# Varying a minibinder against a putative isochorismatase family protein from Euryarchaeota

Target sequence: MPKRSNLSPKRSALIVVDMQNDFCMKEGALYIKGAEEIFGNTRKAIEEARISKVKVIFTQDWHEEDDPEFDIWPKHCVRDTWGSEIIEVLGLSKEDHKIKKRKYSAFFGTDLDLFLKENGIEDLVICGVMTNICVLHTAGDASMRGYNVFILKDCVKAPSDYEEEYALKHMENVFNAKVIRSDEI

Starting binder: RVAGFSEADRDQVARLLRKASEQGLFKNPYITFSEEQEERAKRDPAFLRSHVNHPDDPEVEEFLARH

Folding the sequences together gives this model.
């Protein structure tokens, strides 16, 4: 398997966006059809990041019961519920860094940027769901903040093929992200 | 816990979800409804209520008001 050798583990982080029960499990409030297809690749990417001493960061949608977002979405990822928990198959460790967010971008209203700067991170490898929403908005904020952005196209999932393809092209062409497979890192 | 709905109520939940899909009554166009989500809605009226806009449809309003 060819691997890209340009990423430095000391300056790289893997950001696993919103891989939570409400998005990923078939009974979840906002289940994404086919979400299961990325579980194996994502788990492997997490394991390889840990072996290589790359920081692993999980983000979580973390809403209050009365969040205004529920005017246009069903209740989902309400704090301290099964829906807000990260899916078990990814093997979350107590030592993993977690970012709780109330908006699409993992940067909006969180300490993610501070954490990245404090750890000297320059390169962000992003995976998770939904490709066209939280992944896209996180990648956009990362790009505008000067991070080098890499998207693992086999570790992201959108509600449809159209949204998936459009979001990946948008991140590549507009955010200057590198869209690659998980086995290329 | 075992489902708290009668068989007739569970059948009505399935019908209401089909109606919501066909008539655009879900809160968001990205919402799709798996068999597992349908079974959850059959056990939990709040789950159903959270997903469906409440248009002036007497059947939907009557069912949600009972639960």
């Amino acid at each position: 398997m060819p691997k890209r050798s340009n990423l430095s583990p000391k300056r790289s982080a893997l950001i696993v966006v919103d891989m939570q029960n409400d998005f990923c499990m078939k009974e979840g409030a906002l289940y994404i059809k086919g979400a299961e297809e990325i579980f194996g690749n994502t788990r492997k990417a997490i394991e390889e990041a840990r072996i290589s001493k790359v920081k692993v960061i999980f983000t979580q949608d973390w809403h209050e019961e009365d969040d205004p977002e529920f005017d246009i979405w069903p209740k989902h990822c309400v704090r301290d519920t099964w829906g807000s928990e990260i899916i078990e198959v990814l093997g979350l460790s107590k030592e993993d860094h977690k970012i709780k967010k109330r908006k699409y971008s993992a940067f909006f209203g969180t300490d993610l940027d501070l954490f990245l700067k404090e750890n000297g991170i320059e390169d962000l490898v992003i995976c998770g769901v939904m490709t066209n929403i939280c992944v896209l908005h996180t990648a956009g904020d990362a790009s505008m903040r000067g991070y080098n952005v890499f998207i693992l196209k086999d570790c992201v999932k959108a509600p449809s093929d159209y949204e998936e393809e459009y979001a990946l092209k948008h991140m590549e062409n507009v955010f200057n992200a590198k869209v690659i497979r998980s086995d290329e890192i | 816990r075992v489902a708290g709905f009668s068989e007739a109520d569970r059948d009505q939940v399935a019908r209401l979800l089909r109606k919501a899909s066909e008539q655009g009554l879900f809160k968001n166009p990205y919402i799709t409804f798996s068999e597992e989500q349908e079974e959850r809605a059959k056990r939990d009226p709040a789950f159903l209520r959270s997903h469906v806009n409440h248009p002036d449809d007497p059947e939907v309003e009557e069912f949600l008001a009972r639960h």

All structures and effects on binding described here came from computational prediction, not laboratory measurement.

## Mutant 1

The binder changes p.Lys27Asp/p.Arg40Lys were predicted to diminish binding greatly. In the starting design, loop residue Lys27 hydrogen-bonded to the backbone of target Phe70 and lay against target Ile72, while Arg40 in helix 2 bonded to the backbone of target Glu27. The mutant could not be placed reliably. Aspartate's short reach and negative charge may have suited this acidic neighbourhood poorly.

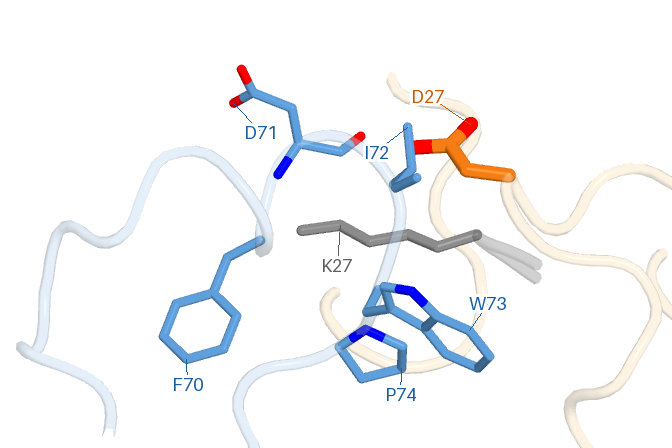
The change p.Lys27Asp near target Phe70 and Ile72, with the old side chain gray, the new one orange and target residues blue. These views use one predicted model apiece and draw its polar contacts as dashes; the text follows the consensus of the predictions, so the two can differ.

## Mutant 2

For p.Lys27Met/p.Phe47Ile, the predicted effect was strongly negative. Methionine kept much of lysine's length but lacked its charged tip, and isoleucine replaced the helix 3 ring that rested on target Ala29. With no dependable model of the complex, neither change could be singled out.

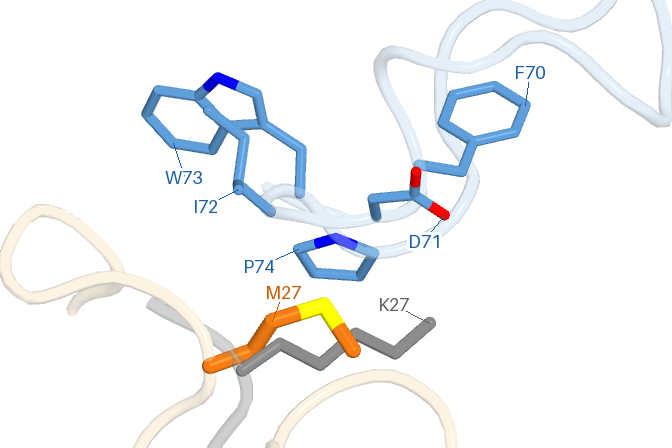
The change p.Lys27Met beside target residues Phe70 to Pro74.

## Mutant 3

The p.Lys27Asn/p.Ser50Gly mutant was expected to be a weaker binder. Ser50 in helix 3 had hydrogen-bonded to the backbone of target Lys75. Glycine has no hydroxyl and tends to loosen helices, while asparagine shortened the reach toward target Phe70. Either could have mattered, but the binding arrangement was uncertain.

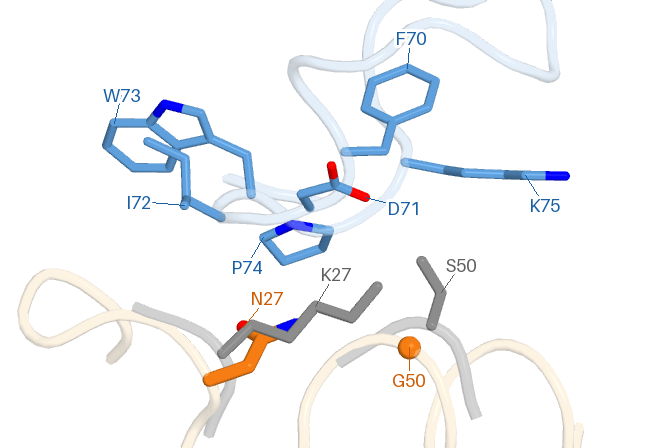
The changes p.Lys27Asn/p.Ser50Gly with target residues Phe70 to Lys75.

## Mutant 4

Together, p.Asn28Tyr/p.Tyr30Phe/p.Phe47Trp were predicted to be highly deleterious. In the binder's loop, Asn28 had bonded to the backbone of target Ile72 and touched target Trp73, while Tyr30 nestled against target Trp73, Ile133, Pro159 and Glu163. No trustworthy complex emerged. The bulkier side chains at 28 and 47 may have crowded the interface, and position 30 lost its hydroxyl.

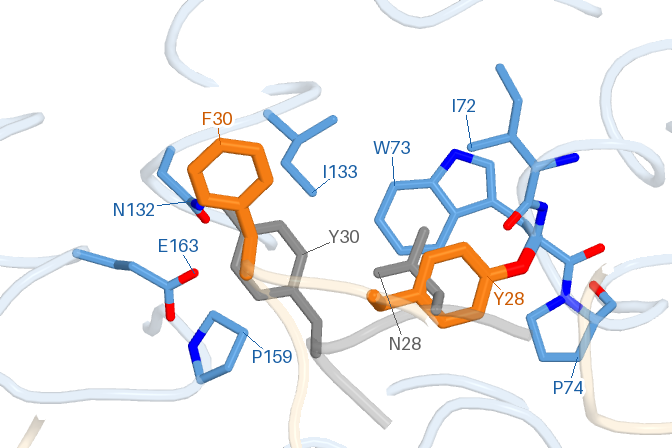
The changes p.Asn28Tyr/p.Tyr30Phe near target Ile72, Trp73, Ile133, Pro159 and Glu163.

## Mutant 5

With p.Asn28Met/p.Ser34Gln/p.Arg40Asp, the design was expected to be a much weaker binder. All three original residues had hydrogen-bonded to the target backbone, loop residue Ser34 doing so at target Lys26. The mutant's position was unresolved, but methionine could not replace a polar amide, and Asp40 may have been repelled by target Asp22 and Glu27.

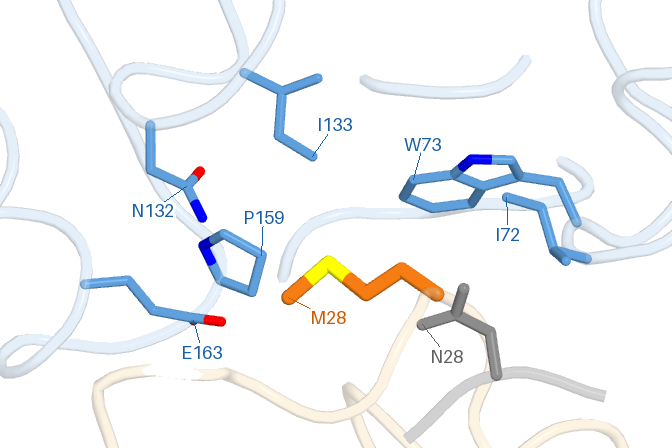
The change p.Asn28Met near target Ile72 and Trp73.

## Mutant 6

The pair p.Ser34Thr/p.Gln37Met was predicted to boost binding greatly. Thr34 preserved serine's bond to the backbone of target Lys26 and its contact with target Tyr31, and now also leaned against Lys26. Binder Thr32 gained contact with that same tyrosine. In helix 2, Met37 gave up glutamine's bond to the backbone of target Gly28 and only grazed the target loop.

Threonine's extra methyl group may have tightened the fit, although the changes were not tested separately. This mutant replaced the starting design as the incumbent.

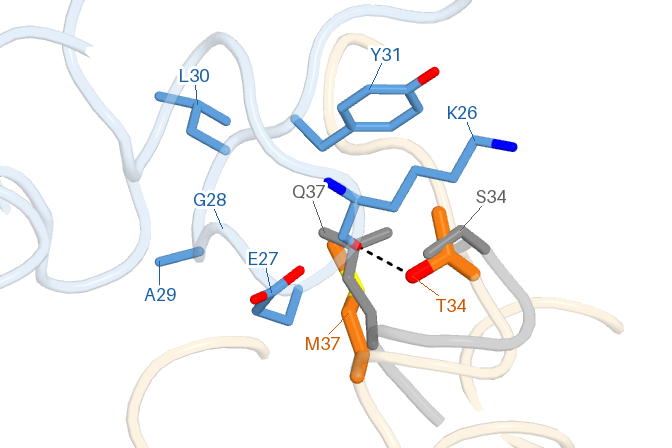
The changes p.Ser34Thr/p.Gln37Met along target residues Lys26 to Tyr31.

## Mutant 7

The predicted effect of p.Lys27His/p.Glu36His/p.Arg40Met/p.Ser50Gly was severely negative. In the incumbent, Arg40 formed a salt bridge with target Asp22 as well as its backbone bond, and Glu36 in helix 2 lay against target Lys26 and Glu27. Methionine could supply neither of arginine's polar interactions, and the Ser50 hydroxyl was gone again. Without a reliable complex, these remained possible causes only.

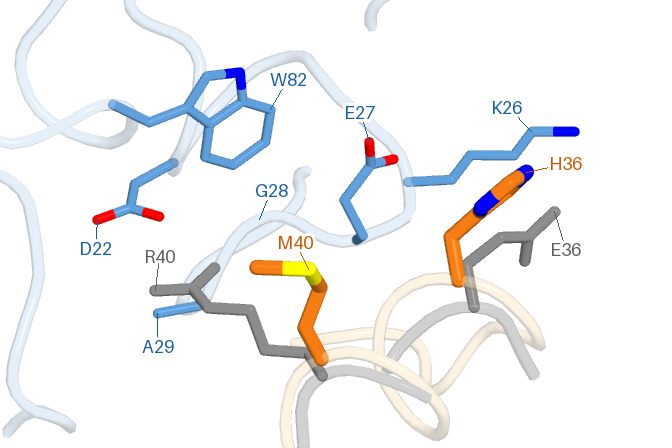
The changes p.Glu36His/p.Arg40Met overlaid on the earlier design's pose, near target Asp22, Lys26 and Glu27.

## Mutant 8

Introducing p.Glu36Gln/p.Asn53Arg/p.Pro55Val was predicted to be beneficial. Gln36 kept its contacts with target Lys26 and Glu27 while removing a negative charge beside the latter. In helix 3, Arg53 traded asparagine's bond to the backbone of target Asp71 for a salt bridge with that residue and a bond to the backbone of target Phe70. Loop position 55 made no lasting contact before or after.

Binder His54 also engaged target Phe70 and Asp71, and Met37 reached target Ala29, while Lys27 and Thr32 lost their contacts. Better charge matching plausibly contributed, and all three changes were carried forward.

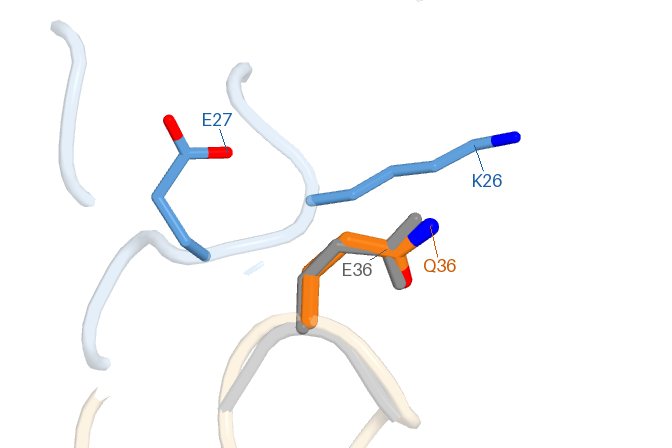
The change p.Glu36Gln beside target Lys26 and Glu27.

## Mutant 9

The combination p.Phe47Tyr/p.Ser50Gly/p.Arg53Lys/p.His54Gly was predicted to diminish binding sharply. His54 in helix 3 had bonded to the backbones of target Phe70 and Trp73 and fitted against target Asp71 through Pro74. The mutant had no convincing placement. Two glycines probably stripped away contacts and destabilized the helix, beyond any effect of the milder changes at 47 and 53.

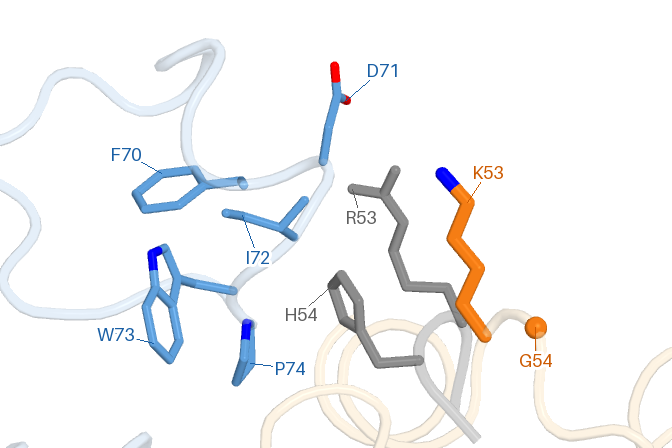
The changes p.Arg53Lys/p.His54Gly overlaid on the earlier design's pose, with target Phe70 to Pro74.

## Mutant 10

A design carrying p.Ile31Val/p.Arg40Gln/p.Arg53His/p.His54Gln was expected to be a far weaker binder. Valine shortened the loop side chain that touched target Pro74, both salt-bridging arginines were removed, and glutamine lacked the ring of His54. These losses may have added up, though the modelled complex was too uncertain to tell.

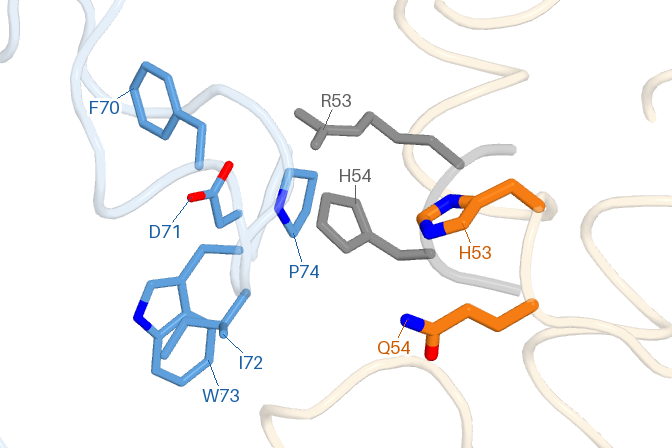
The changes p.Arg53His/p.His54Gln overlaid on the earlier design's pose, beside target Phe70 to Pro74.

## Mutant 11

The set p.Tyr30Phe/p.Met37Trp/p.Arg40His/p.His51Glu had a strongly negative predicted effect. The incumbent's Tyr30 hydrogen-bonded to target Glu163, which phenylalanine's side chain cannot do. His51 in helix 3 had bonded to the backbone of target Ala29 and touched target Ala29 and Pro74. An acid there, a bulky Trp37 or the loss of Arg40 could each have interfered, and no firm binding arrangement was found.

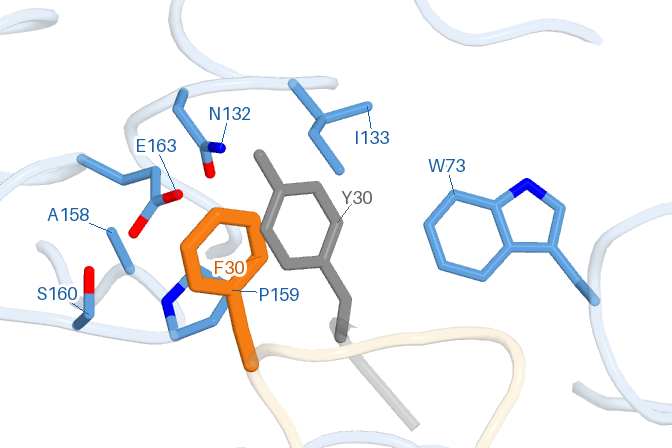
The change p.Tyr30Phe overlaid on the earlier design's pose, among target Trp73, Ile133, Pro159 and Glu163.

## Mutant 12

The changes p.Phe5Leu/p.Gln23Glu/p.Arg49Glu/p.Asp57Ser were predicted to boost binding. Positions 5 and 57 lay in loops, 23 in helix 1 and 49 in helix 3, and none touched the target consistently before or after. Contacts therefore did not explain the gain, which may have involved the binder's own fold. This mutant became the incumbent.

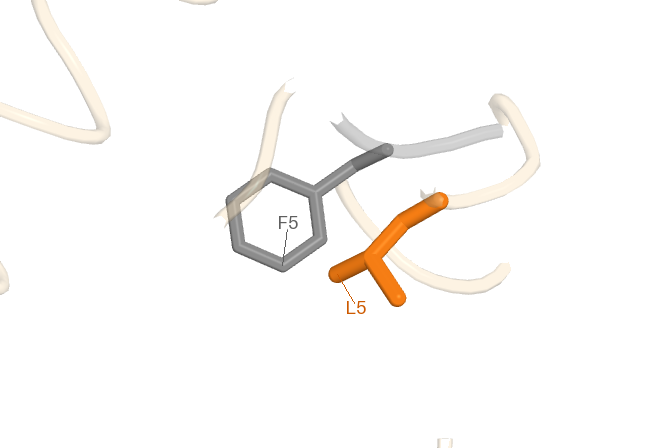
The change p.Phe5Leu, with no target residue near enough to be drawn.

## Mutant 13

For p.Met37Val/p.Arg53Ser, the prediction was highly deleterious. Val37 still touched target Glu27 but no longer reached target Ala29, and Ser53 lost arginine's interactions with target Phe70 and Asp71. Binder His51 also lost its bond to the backbone of target Ala29. Short, branched valine may have disturbed the seating of the helices, although its effect was not isolated.

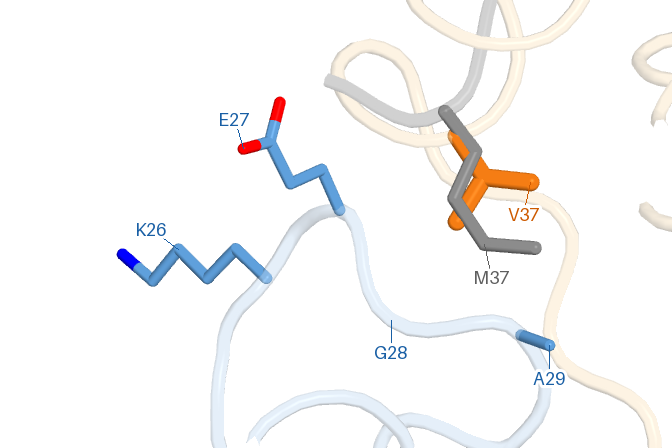
The change p.Met37Val beside target Lys26 to Ala29.

## Mutant 14

The pair p.Arg40Lys/p.Arg53Leu was predicted to be essentially neutral, and the incumbent stayed. Lys40 lay against target Glu27 but lost the backbone bond and the salt bridge with target Asp22, while Leu53 made no stable contact. Both salt bridges thus seemed dispensable here, perhaps because lysine kept a positive charge and both replacements suit helices. In hindsight, this cast more suspicion on Asp27 in mutant 1 and Val37 in mutant 13.

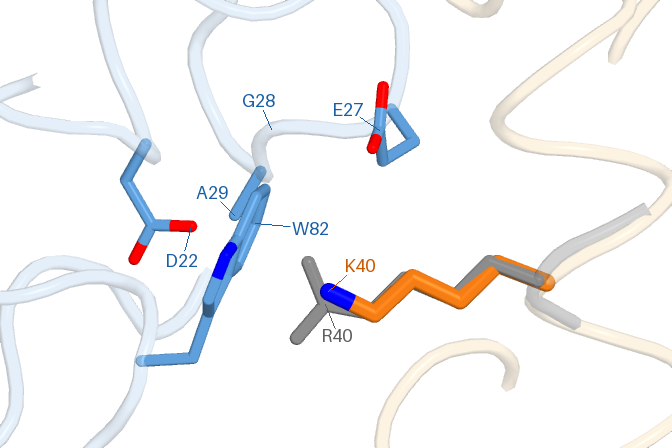
The change p.Arg40Lys near target Asp22 and Glu27.

## Mutant 15

The p.Tyr30Gly/p.Arg40Ala/p.Arg53Glu design was expected to be a much weaker binder. Gly30 merely brushed target Trp73 and Pro159, losing target Ile133 and Glu163, and neither Ala40 nor Glu53 held on to the target. Since the salt bridges had seemed expendable, likelier causes were the missing ring and the less favorable charge near target Asp22 and Asp71.

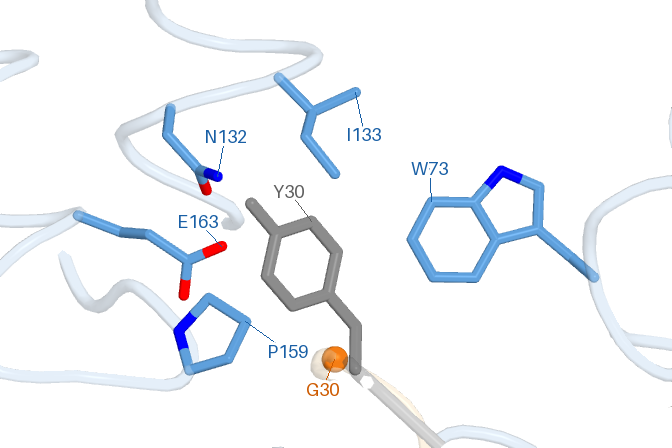
The change p.Tyr30Gly with target Trp73, Ile133, Pro159 and Glu163.

## Mutant 16

Making p.Tyr30Ser/p.Gln36Asn/p.Met37Ser was predicted to diminish binding. Ser30 retained contact with target Trp73 and Pro159 but fell short of Ile133 and Glu163. Asn36 kept glutamine's contacts, while Ser37 only skimmed the target loop. Binder Ile31 gained contact with target Leu30 and Trp73, but binder Asn28 and Arg53 lost their bonds to the target backbone. The smaller side chains apparently filled the interface less well.

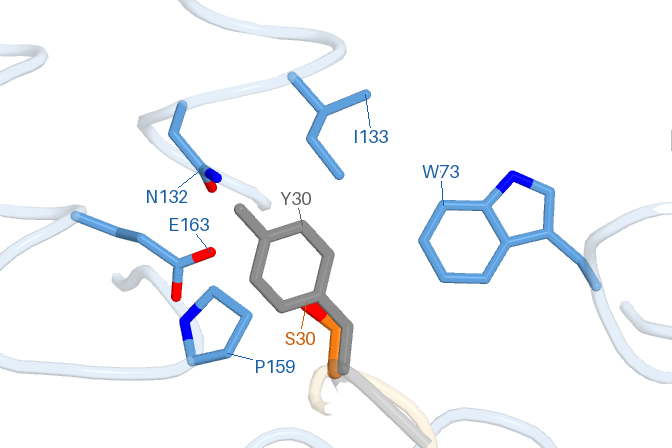
The change p.Tyr30Ser near target Trp73, Ile133, Pro159 and Glu163.

## Mutant 17

With p.Tyr30Asp/p.Thr34Tyr/p.Gln36Arg, the predicted effect was markedly negative. The complex could not be modelled with confidence. Asp30 would have put an acid near target Glu163 and its nonpolar neighbours, Tyr34 may have been too large for threonine's niche, and Arg36 would have brought positive charge near target Lys26.

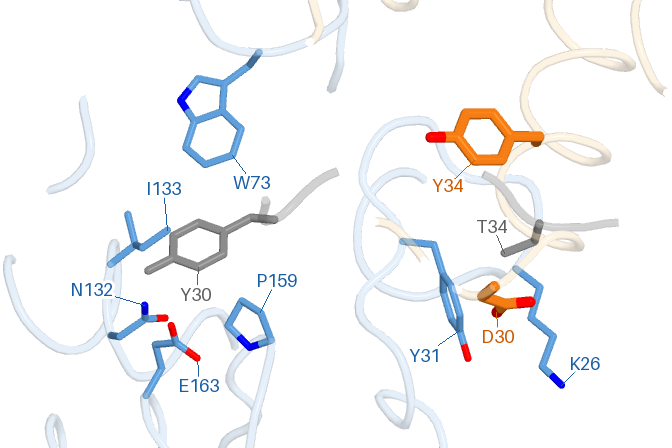
The changes p.Tyr30Asp/p.Thr34Tyr overlaid on the earlier design's pose, near target Lys26, Tyr31, Trp73 and Glu163.

## Mutant 18

The combination p.Ile31Tyr/p.Ser50Met/p.Arg53Leu/p.His54Asp was predicted to be severely deleterious, and its placement was unreliable. Leu53 had been tolerated in mutant 14, which pointed toward the other changes. Tyrosine added bulk beside target Pro74, Met50 lacked the hydroxyl that had reached target Lys75, and Asp54 put a negative charge next to target Asp71.

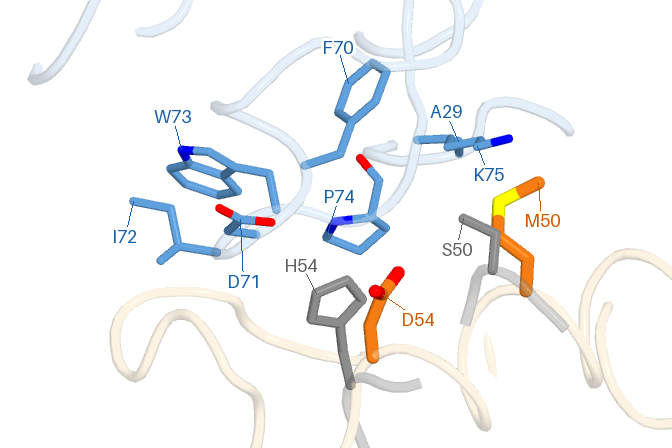
The changes p.Ser50Met/p.His54Asp near target Ala29 and Phe70 to Lys75.

## The final design

The best design was mutant 12, which included the changes from mutants 6 and 8. It was expected to be a far stronger binder than the starting design, and its interface was predicted with confidence.

Final binder: RVAGLSEADRDQVARLLRKASEEGLFKNPYITFTEQMEERAKRDPAFLESHVRHVDSPEVEEFLARH

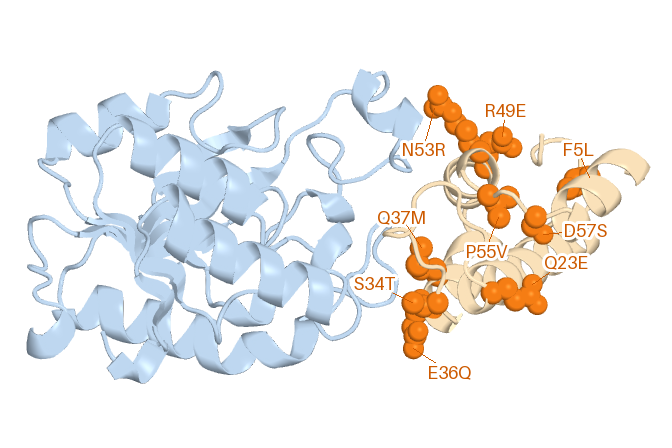
The final complex, with the target pale blue, the binder pale orange and side chains that differ from the start as orange spheres.

## What this target wants from a binder

The predictions favored a binder that gripped two target stretches, Lys26 to Tyr31 and Phe70 to Lys75, through close contact and hydrogen bonds to their backbones. Because changes always came in groups, individual preferences remained inferences.

Along the first stretch, they favored a small hydroxyl-bearing residue at binder position 34, with threonine in the best design, a neutral amide at 36 and a long, flexible methionine at 37. Binder Thr32 bonded to the backbone of target Tyr31, and Phe47 and His51 covered target Ala29. Along the second, they favored keeping the binder's polar Asn28, Ser50 and His54 for backbone bonds and nonpolar Ile31 against target Pro74. Binder Tyr30 offered both a ring for target Trp73, Ile133 and Pro159 and a hydroxyl for Glu163, and every mutant lacking it was predicted to be weaker.

Arginines at binder positions 40 and 53 complemented target Asp22 and Asp71, although lysine at 40 with leucine at 53 did about as well. The predictions disfavored designs with acids at 27, 30, 40, 51, 53 or 54, glycines in helix 3, small residues at 30 or 37, or bulky aromatics at 28, 31, 34 or 37.